The target is a putative acetyltransferase from an unclassified Bradyrhizobium.

Target sequence: MQLPIRIALDNPLDPQVRQMIAESDEYYAALYPAESNHLFDPVSLCAPNISFYAARRGNALIGFGAVVAIGGYGEIKRMFVDPKARGEGVGRQLLEEIERRAMVLGLPVLRLETGVRQPEAISLYRKHGFQEIAPFGNYKSDPLSIFMEKKLPMQLAN

Starting binder sequence: SEREREREREIMLENREHLLIQLKLHEDNEEAKELKKEIEKDSKEMLETGSIEAFKEFAKKAKEFNKKAMKLYEEKMKKLQ

All structures and binding effects described here come from computer prediction, not from laboratory measurement.

His18Met in the binder is predicted to weaken binding. In helix 1, histidine touches the target's Leu9, Pro48, Ile50 and Ser51 and hydrogen-bonds to the Ile50 backbone. Methionine keeps only Leu9 and Ser51 and cannot donate that bond, a likely part of the cost. Binder Glu14 and Asn15 also lose hydrogen bonds. The starting design remains the template, the best design so far, on which each new mutant is built.

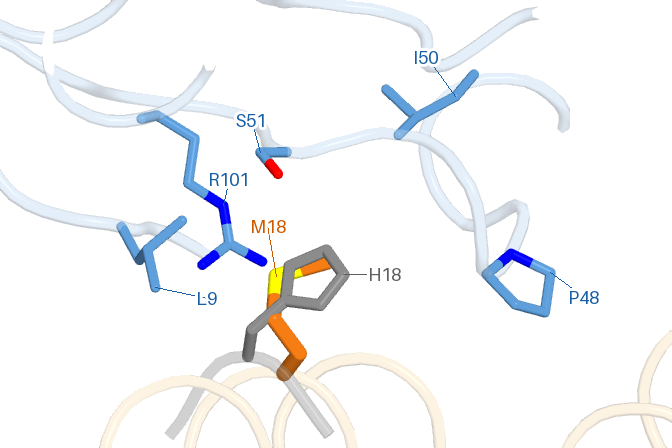
His18Met near target Leu9, Pro48, Ile50 and Ser51, with the old side chain gray, the new one orange and target residues blue. Throughout, dashed lines are the polar contacts of just the one model drawn; the discussion ignores those that don't recur across predictions.

For the binder carrying Tyr73Asp, predicted association is strongly disfavored relative to the template. The tyrosine, in helix 3, lies against the target's Cys46, Ala47 and Pro48. Short, charged aspartate probably cannot cover this largely nonpolar patch, and the model finds no reliable placement for the mutant.

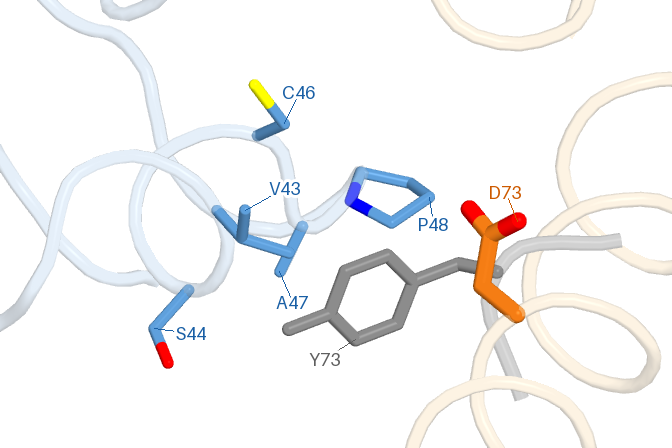
Tyr73Asp, laid onto the template's pose, beside target Cys46, Ala47 and Pro48.

I read Glu14Arg as a large predicted loss for binding. The helix 1 glutamate forms salt bridges with the target's Arg100 and Arg101, hydrogen-bonds to Tyr53 and touches Leu9, although it sits near the like-charged Glu97. The mutant's position is uncertain, plausibly because it brings a positive charge up to two arginines.

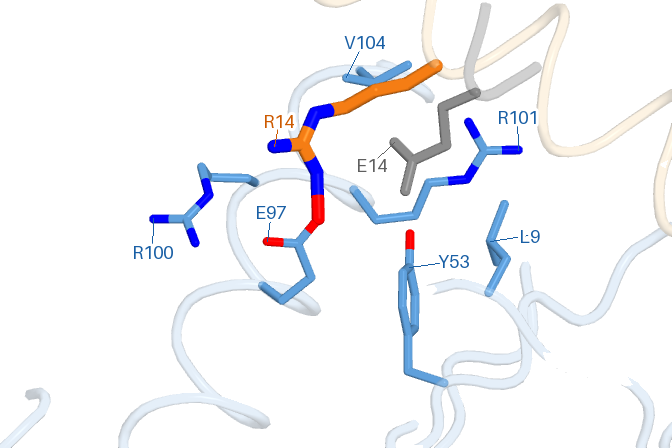
Glu14Arg among target Tyr53, Glu97, Arg100 and Arg101.

By the model's reckoning, Tyr73Ile is a much weaker binder than the template, with no dependable pose. Isoleucine is nonpolar, so hydrophobicity alone seems insufficient here. The target's Cys46 to Pro48 stretch may need the reach and flat face of a ring.

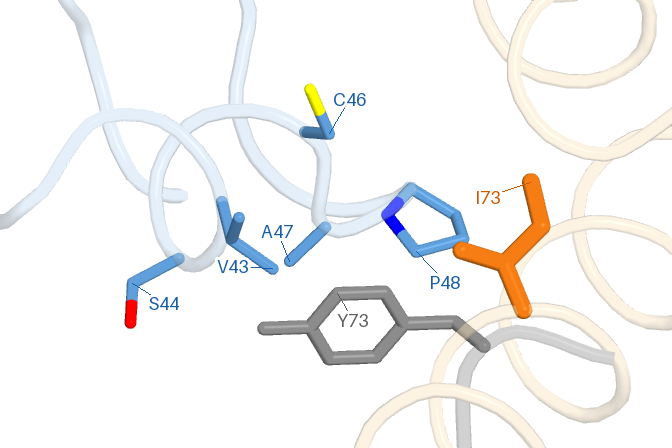
Tyr73Ile, laid onto the template's pose, beside target Cys46, Ala47 and Pro48.

The set Ile21Thr/Gln22Phe/Tyr73Phe/Leu80Trp falls far below the template in predicted binding. In the template's helix 1, Ile21 rests against target Leu9, Asp10 and Asn11, and Gln22 against Pro48, while Leu80 in helix 3 only grazes Val43. The mutant cannot be placed reliably. With four swaps at once, we cannot tell whether removing the Tyr73 hydroxyl matters.

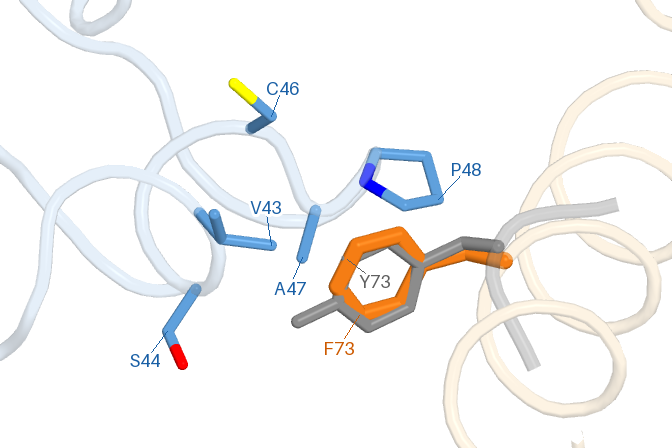
Tyr73Phe beside target Val43, Cys46, Ala47 and Pro48.

Versus the template, Ala69Val is predicted to bind about equally well. Either side chain reaches from helix 3 to the target's Pro48, so the extra bulk finds no new partner. A hydrogen bond appears between binder Glu4 and target Asn158 without evident benefit, and the template stands.

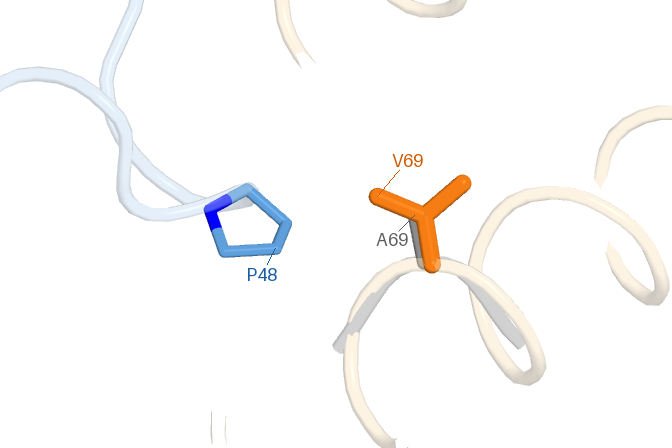
Ala69Val next to target Pro48.

Gln22Phe on its own greatly weakens modelled binding. Glutamine touches the target's Pro48, whereas the phenylalanine mutant has no trustworthy pose, perhaps because the ring is too bulky for the gap. This swap alone could account for the result of the four-swap mutant that contained it.

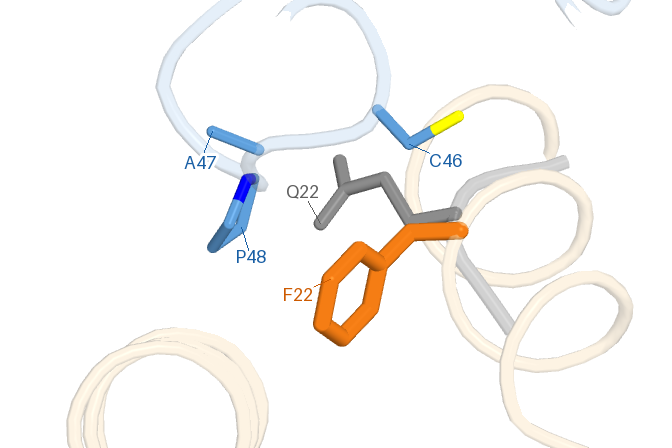
Gln22Phe near target Cys46, Ala47 and Pro48.

With Ala69Lys/Met70Leu/Tyr73Glu/Leu80Tyr, computed association is heavily disfavored against the template. The binder's Ala69, Met70 and Tyr73 all meet target Pro48, and Met70 also reaches Asn49. Two charges around a nonpolar proline ring are a plausible problem, but the mutant's placement is unresolved and no single swap can be blamed.

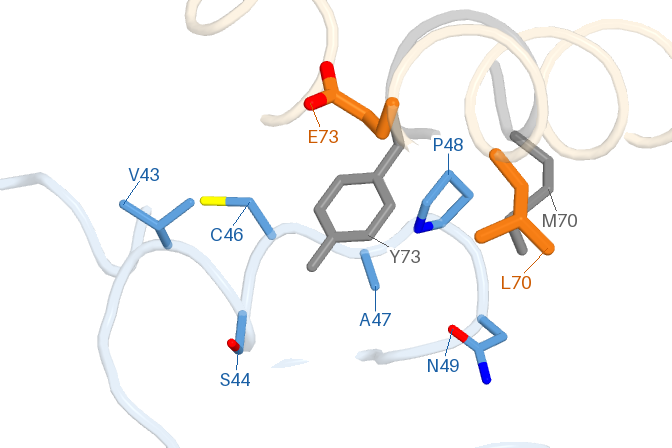
Tyr73Glu and Met70Leu, laid onto the template's pose, along target Cys46 to Asn49.

As I see the prediction, Gln22Met is a loss for binding. Methionine still touches the target's Pro48, but binder His18 loses its packing against Leu9 and Ile50, and binder Glu14 its hydrogen bond to Tyr53. The longer side chain may nudge helix 1 out of place.

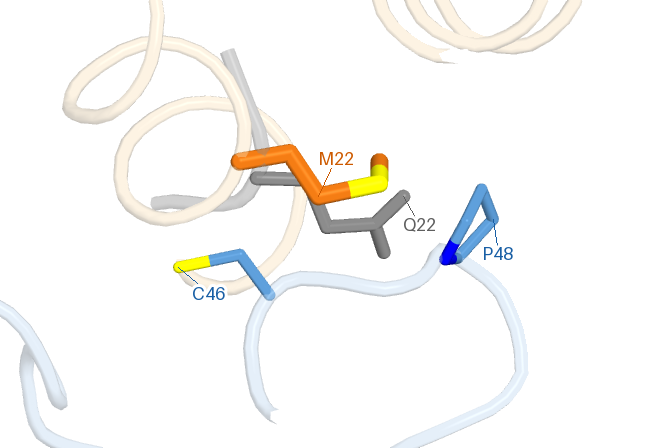
Gln22Met near target Cys46 and Pro48.

The model rates Ile11Arg/Glu14Lys/Gln22Glu/Ala69Leu a far weaker binder than the template. The swaps replace Ile11's nonpolar contact with target Val104, reverse the charge facing target Arg100 and Arg101, and alter two neighbors of target Pro48. No convincing pose emerges. The charge reversal echoes Glu14Arg, though the other swaps may contribute.

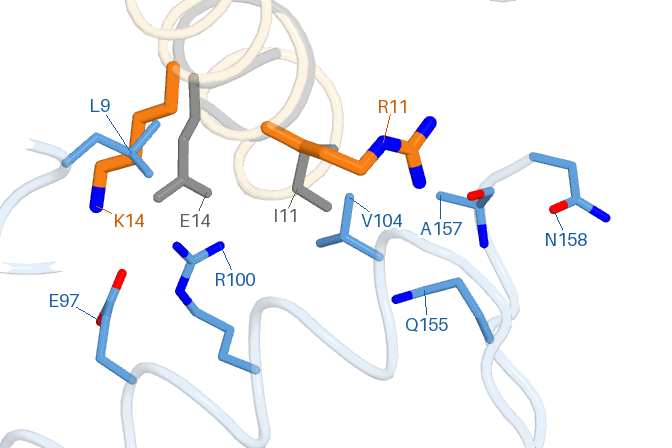
Glu14Lys and Ile11Arg, laid onto the template's pose, near target Glu97, Arg100 and Val104.

Ala69Ile roughly matches the template in predicted standing and is not kept. Isoleucine only brushes the target's Pro48. Elsewhere, binder Lys24 gains contact with target Asn11 while binder His18 loses packing against Ile50. Position 69 appears to tolerate larger nonpolar groups without profiting from them.

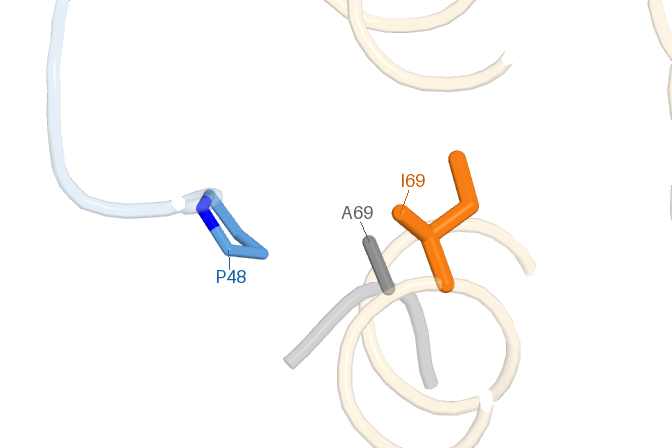
Ala69Ile next to target Pro48.

Compared with the template, Glu14Leu/Ile21Arg/Gln22Phe/Leu25Met is expected to bind far worse, and its pose is undetermined. Leucine cannot make Glu14's salt bridges, and arginine puts a charge where Ile21 met target Leu9. Gln22Phe is already costly alone, so we learn little about replacing Leu25, which touches target Leu13 and Cys46 from helix 1.

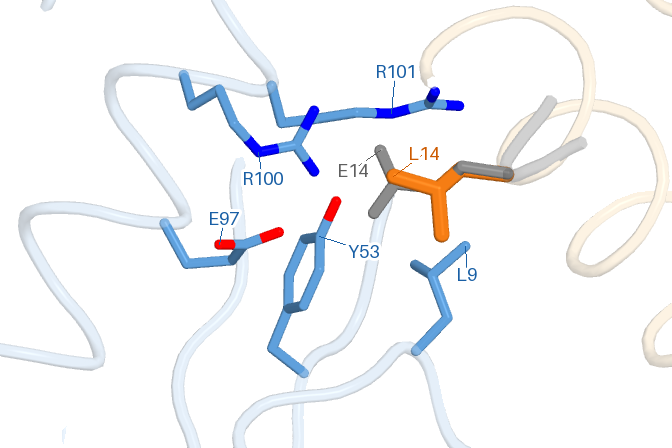
Glu14Leu, laid onto the template's pose, facing target Tyr53, Arg100 and Arg101.

Gln22Val strengthens predicted binding and becomes the new template. Valine touches the target's Pro48 just as glutamine did, so the contacts alone do not explain the gain. Taken with the phenylalanine and methionine results, it suggests that a compact nonpolar group fits against the proline better than a long or bulky one.

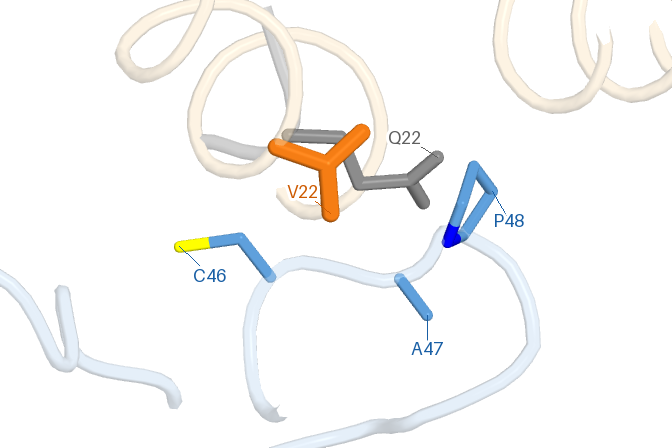
Gln22Val near target Cys46, Ala47 and Pro48.

For the mutant carrying Arg7Glu/Glu14Asp/Ile21Val/Ala69Asp, modelled association is much less favorable than for the Val22 template. Binder Arg7 has no lasting target contact. The other swaps shorten the acid reaching the target's arginines, trim the side chain against its Leu9 and put a charge beside its Pro48. Without a reliable pose or separate mutants, their effects cannot be untangled.

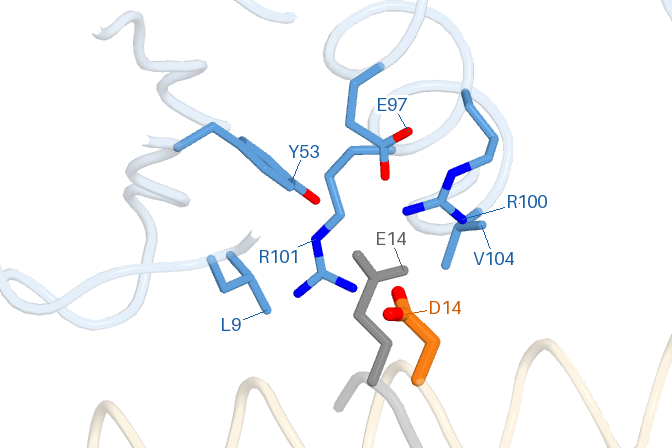
Glu14Asp, laid onto the template's pose, facing target Tyr53, Arg100 and Arg101.

To my eye, Glu38Gln is a large predicted gain for binding, and it joins Val22 in the template. Neither side chain at this helix 2 position makes steady contact with the target. Elsewhere, binder Asn66 now touches target Pro48 and hydrogen-bonds to its backbone, while binder His18 loses target Leu9 and binder Leu25 loses target Leu13. Removing a negative charge may subtly change how the helices settle, but the contacts give no direct explanation.

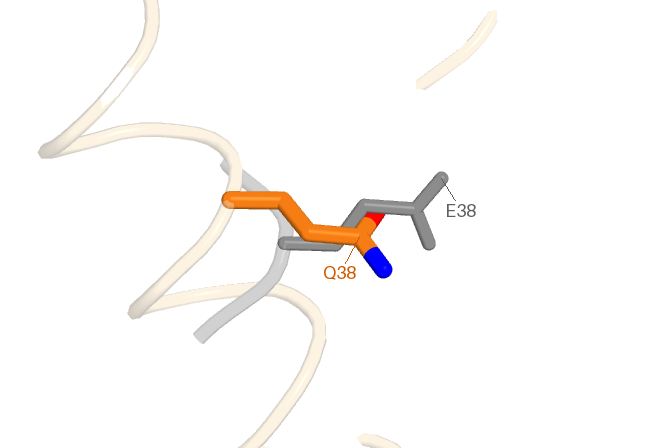
Glu38Gln, with no target residue close enough to be drawn.

In the model's estimate, Tyr73Ser binds far more weakly than the updated template and has no well-defined pose. Serine keeps a hydroxyl but gives up the ring that covers target Cys46, Ala47 and Pro48. Like aspartate and isoleucine, it points to the importance of that broad aromatic surface.

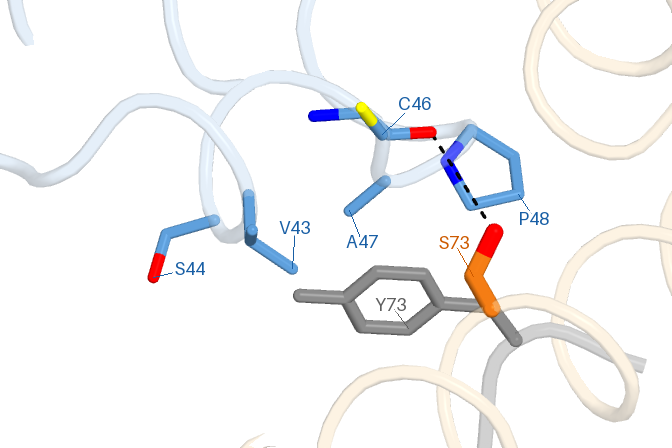
Tyr73Ser beside target Cys46, Ala47 and Pro48.

Glu14Arg, tried on the current template, underperforms it by a wide predicted margin. This time the arginine forms a salt bridge with the target's Glu97, but the links to Arg100, Arg101, Tyr53 and Leu9 are gone. Satisfying one acidic neighbor apparently cannot repay the loss of two basic partners and a hydrogen bond.

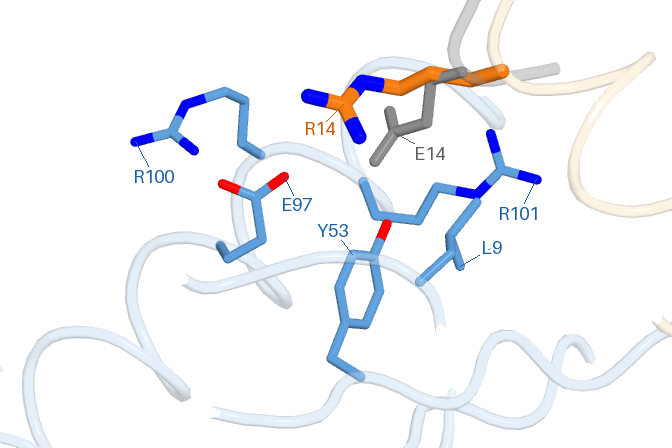
Glu14Arg among target Leu9, Tyr53, Glu97, Arg100 and Arg101.

Versus the template, Asn15Asp/Glu17Lys/Leu25Phe/Ala59Gly is predicted to bind better, and all four swaps are kept. In helix 1, Asp15 turns a hydrogen bond with target Arg101 into a salt bridge. Lys17 keeps its predecessor's contact with target Leu9 and adds a hydrogen bond to that residue's backbone. Phe25 spans target Leu13, Val43 and Cys46, where leucine in the template reached only Cys46. Position 59, in helix 3, has no steady target contact before or after, and binder Tyr73 gains a hydrogen bond to the target's Val43 backbone. Better charge pairing and wider nonpolar coverage are both plausible causes, but no swap can be credited individually.

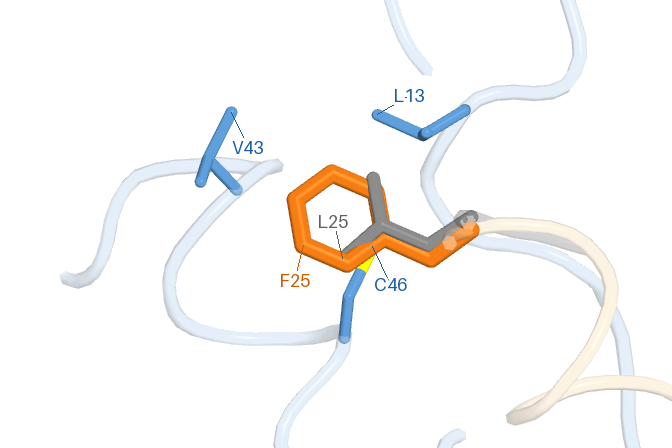
Leu25Phe beside target Leu13, Val43 and Cys46.

The best design overall carries Asn15Asp/Glu17Lys/Gln22Val/Leu25Phe/Glu38Gln/Ala59Gly. It is predicted to bind far better than the starting design, and its interface is modelled with confidence.

Final binder sequence: SEREREREREIMLEDRKHLLIVLKFHEDNEEAKELKKQIEKDSKEMLETGSIEAFKEFGKKAKEFNKKAMKLYEEKMKKLQ

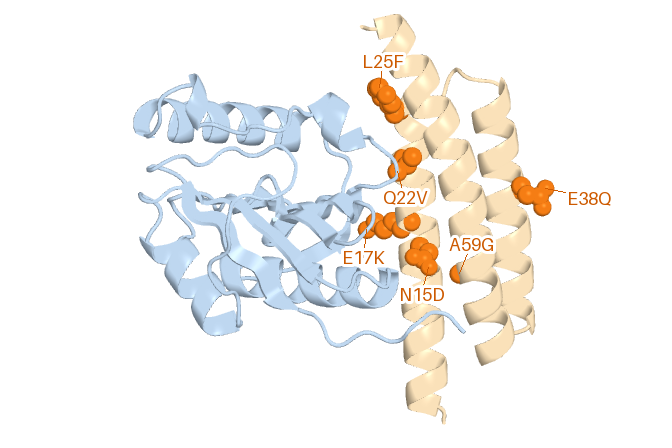
The whole final complex, with the target pale blue, the binder pale orange and side chains that differ from the start as orange spheres.

The predictions favor a binder that surrounds the target's Pro48 and pairs with its Arg100 and Arg101. Around the proline, they favor tyrosine at binder position 73, compact valine at 22 and histidine at 18, which bonds to the target's Ile50 backbone. Binder Asn66 and Met70 complete this patch, and alanine suffices at 69. Facing the arginines, they favor glutamate at binder position 14, despite the nearby target Glu97.

Binder Asp15, Lys17 and Phe25 are supported only as part of a group. Nonpolar Ile11, Ile21 and Met77 meet target Val104, Leu9 and Val43, respectively, though none was tested alone. Away from the interface, glutamine is strongly favored over glutamate at binder position 38. The predictions argue against a positive charge at 14, methionine at 18, long or bulky side chains at 22, and smaller, nonaromatic replacements for Tyr73.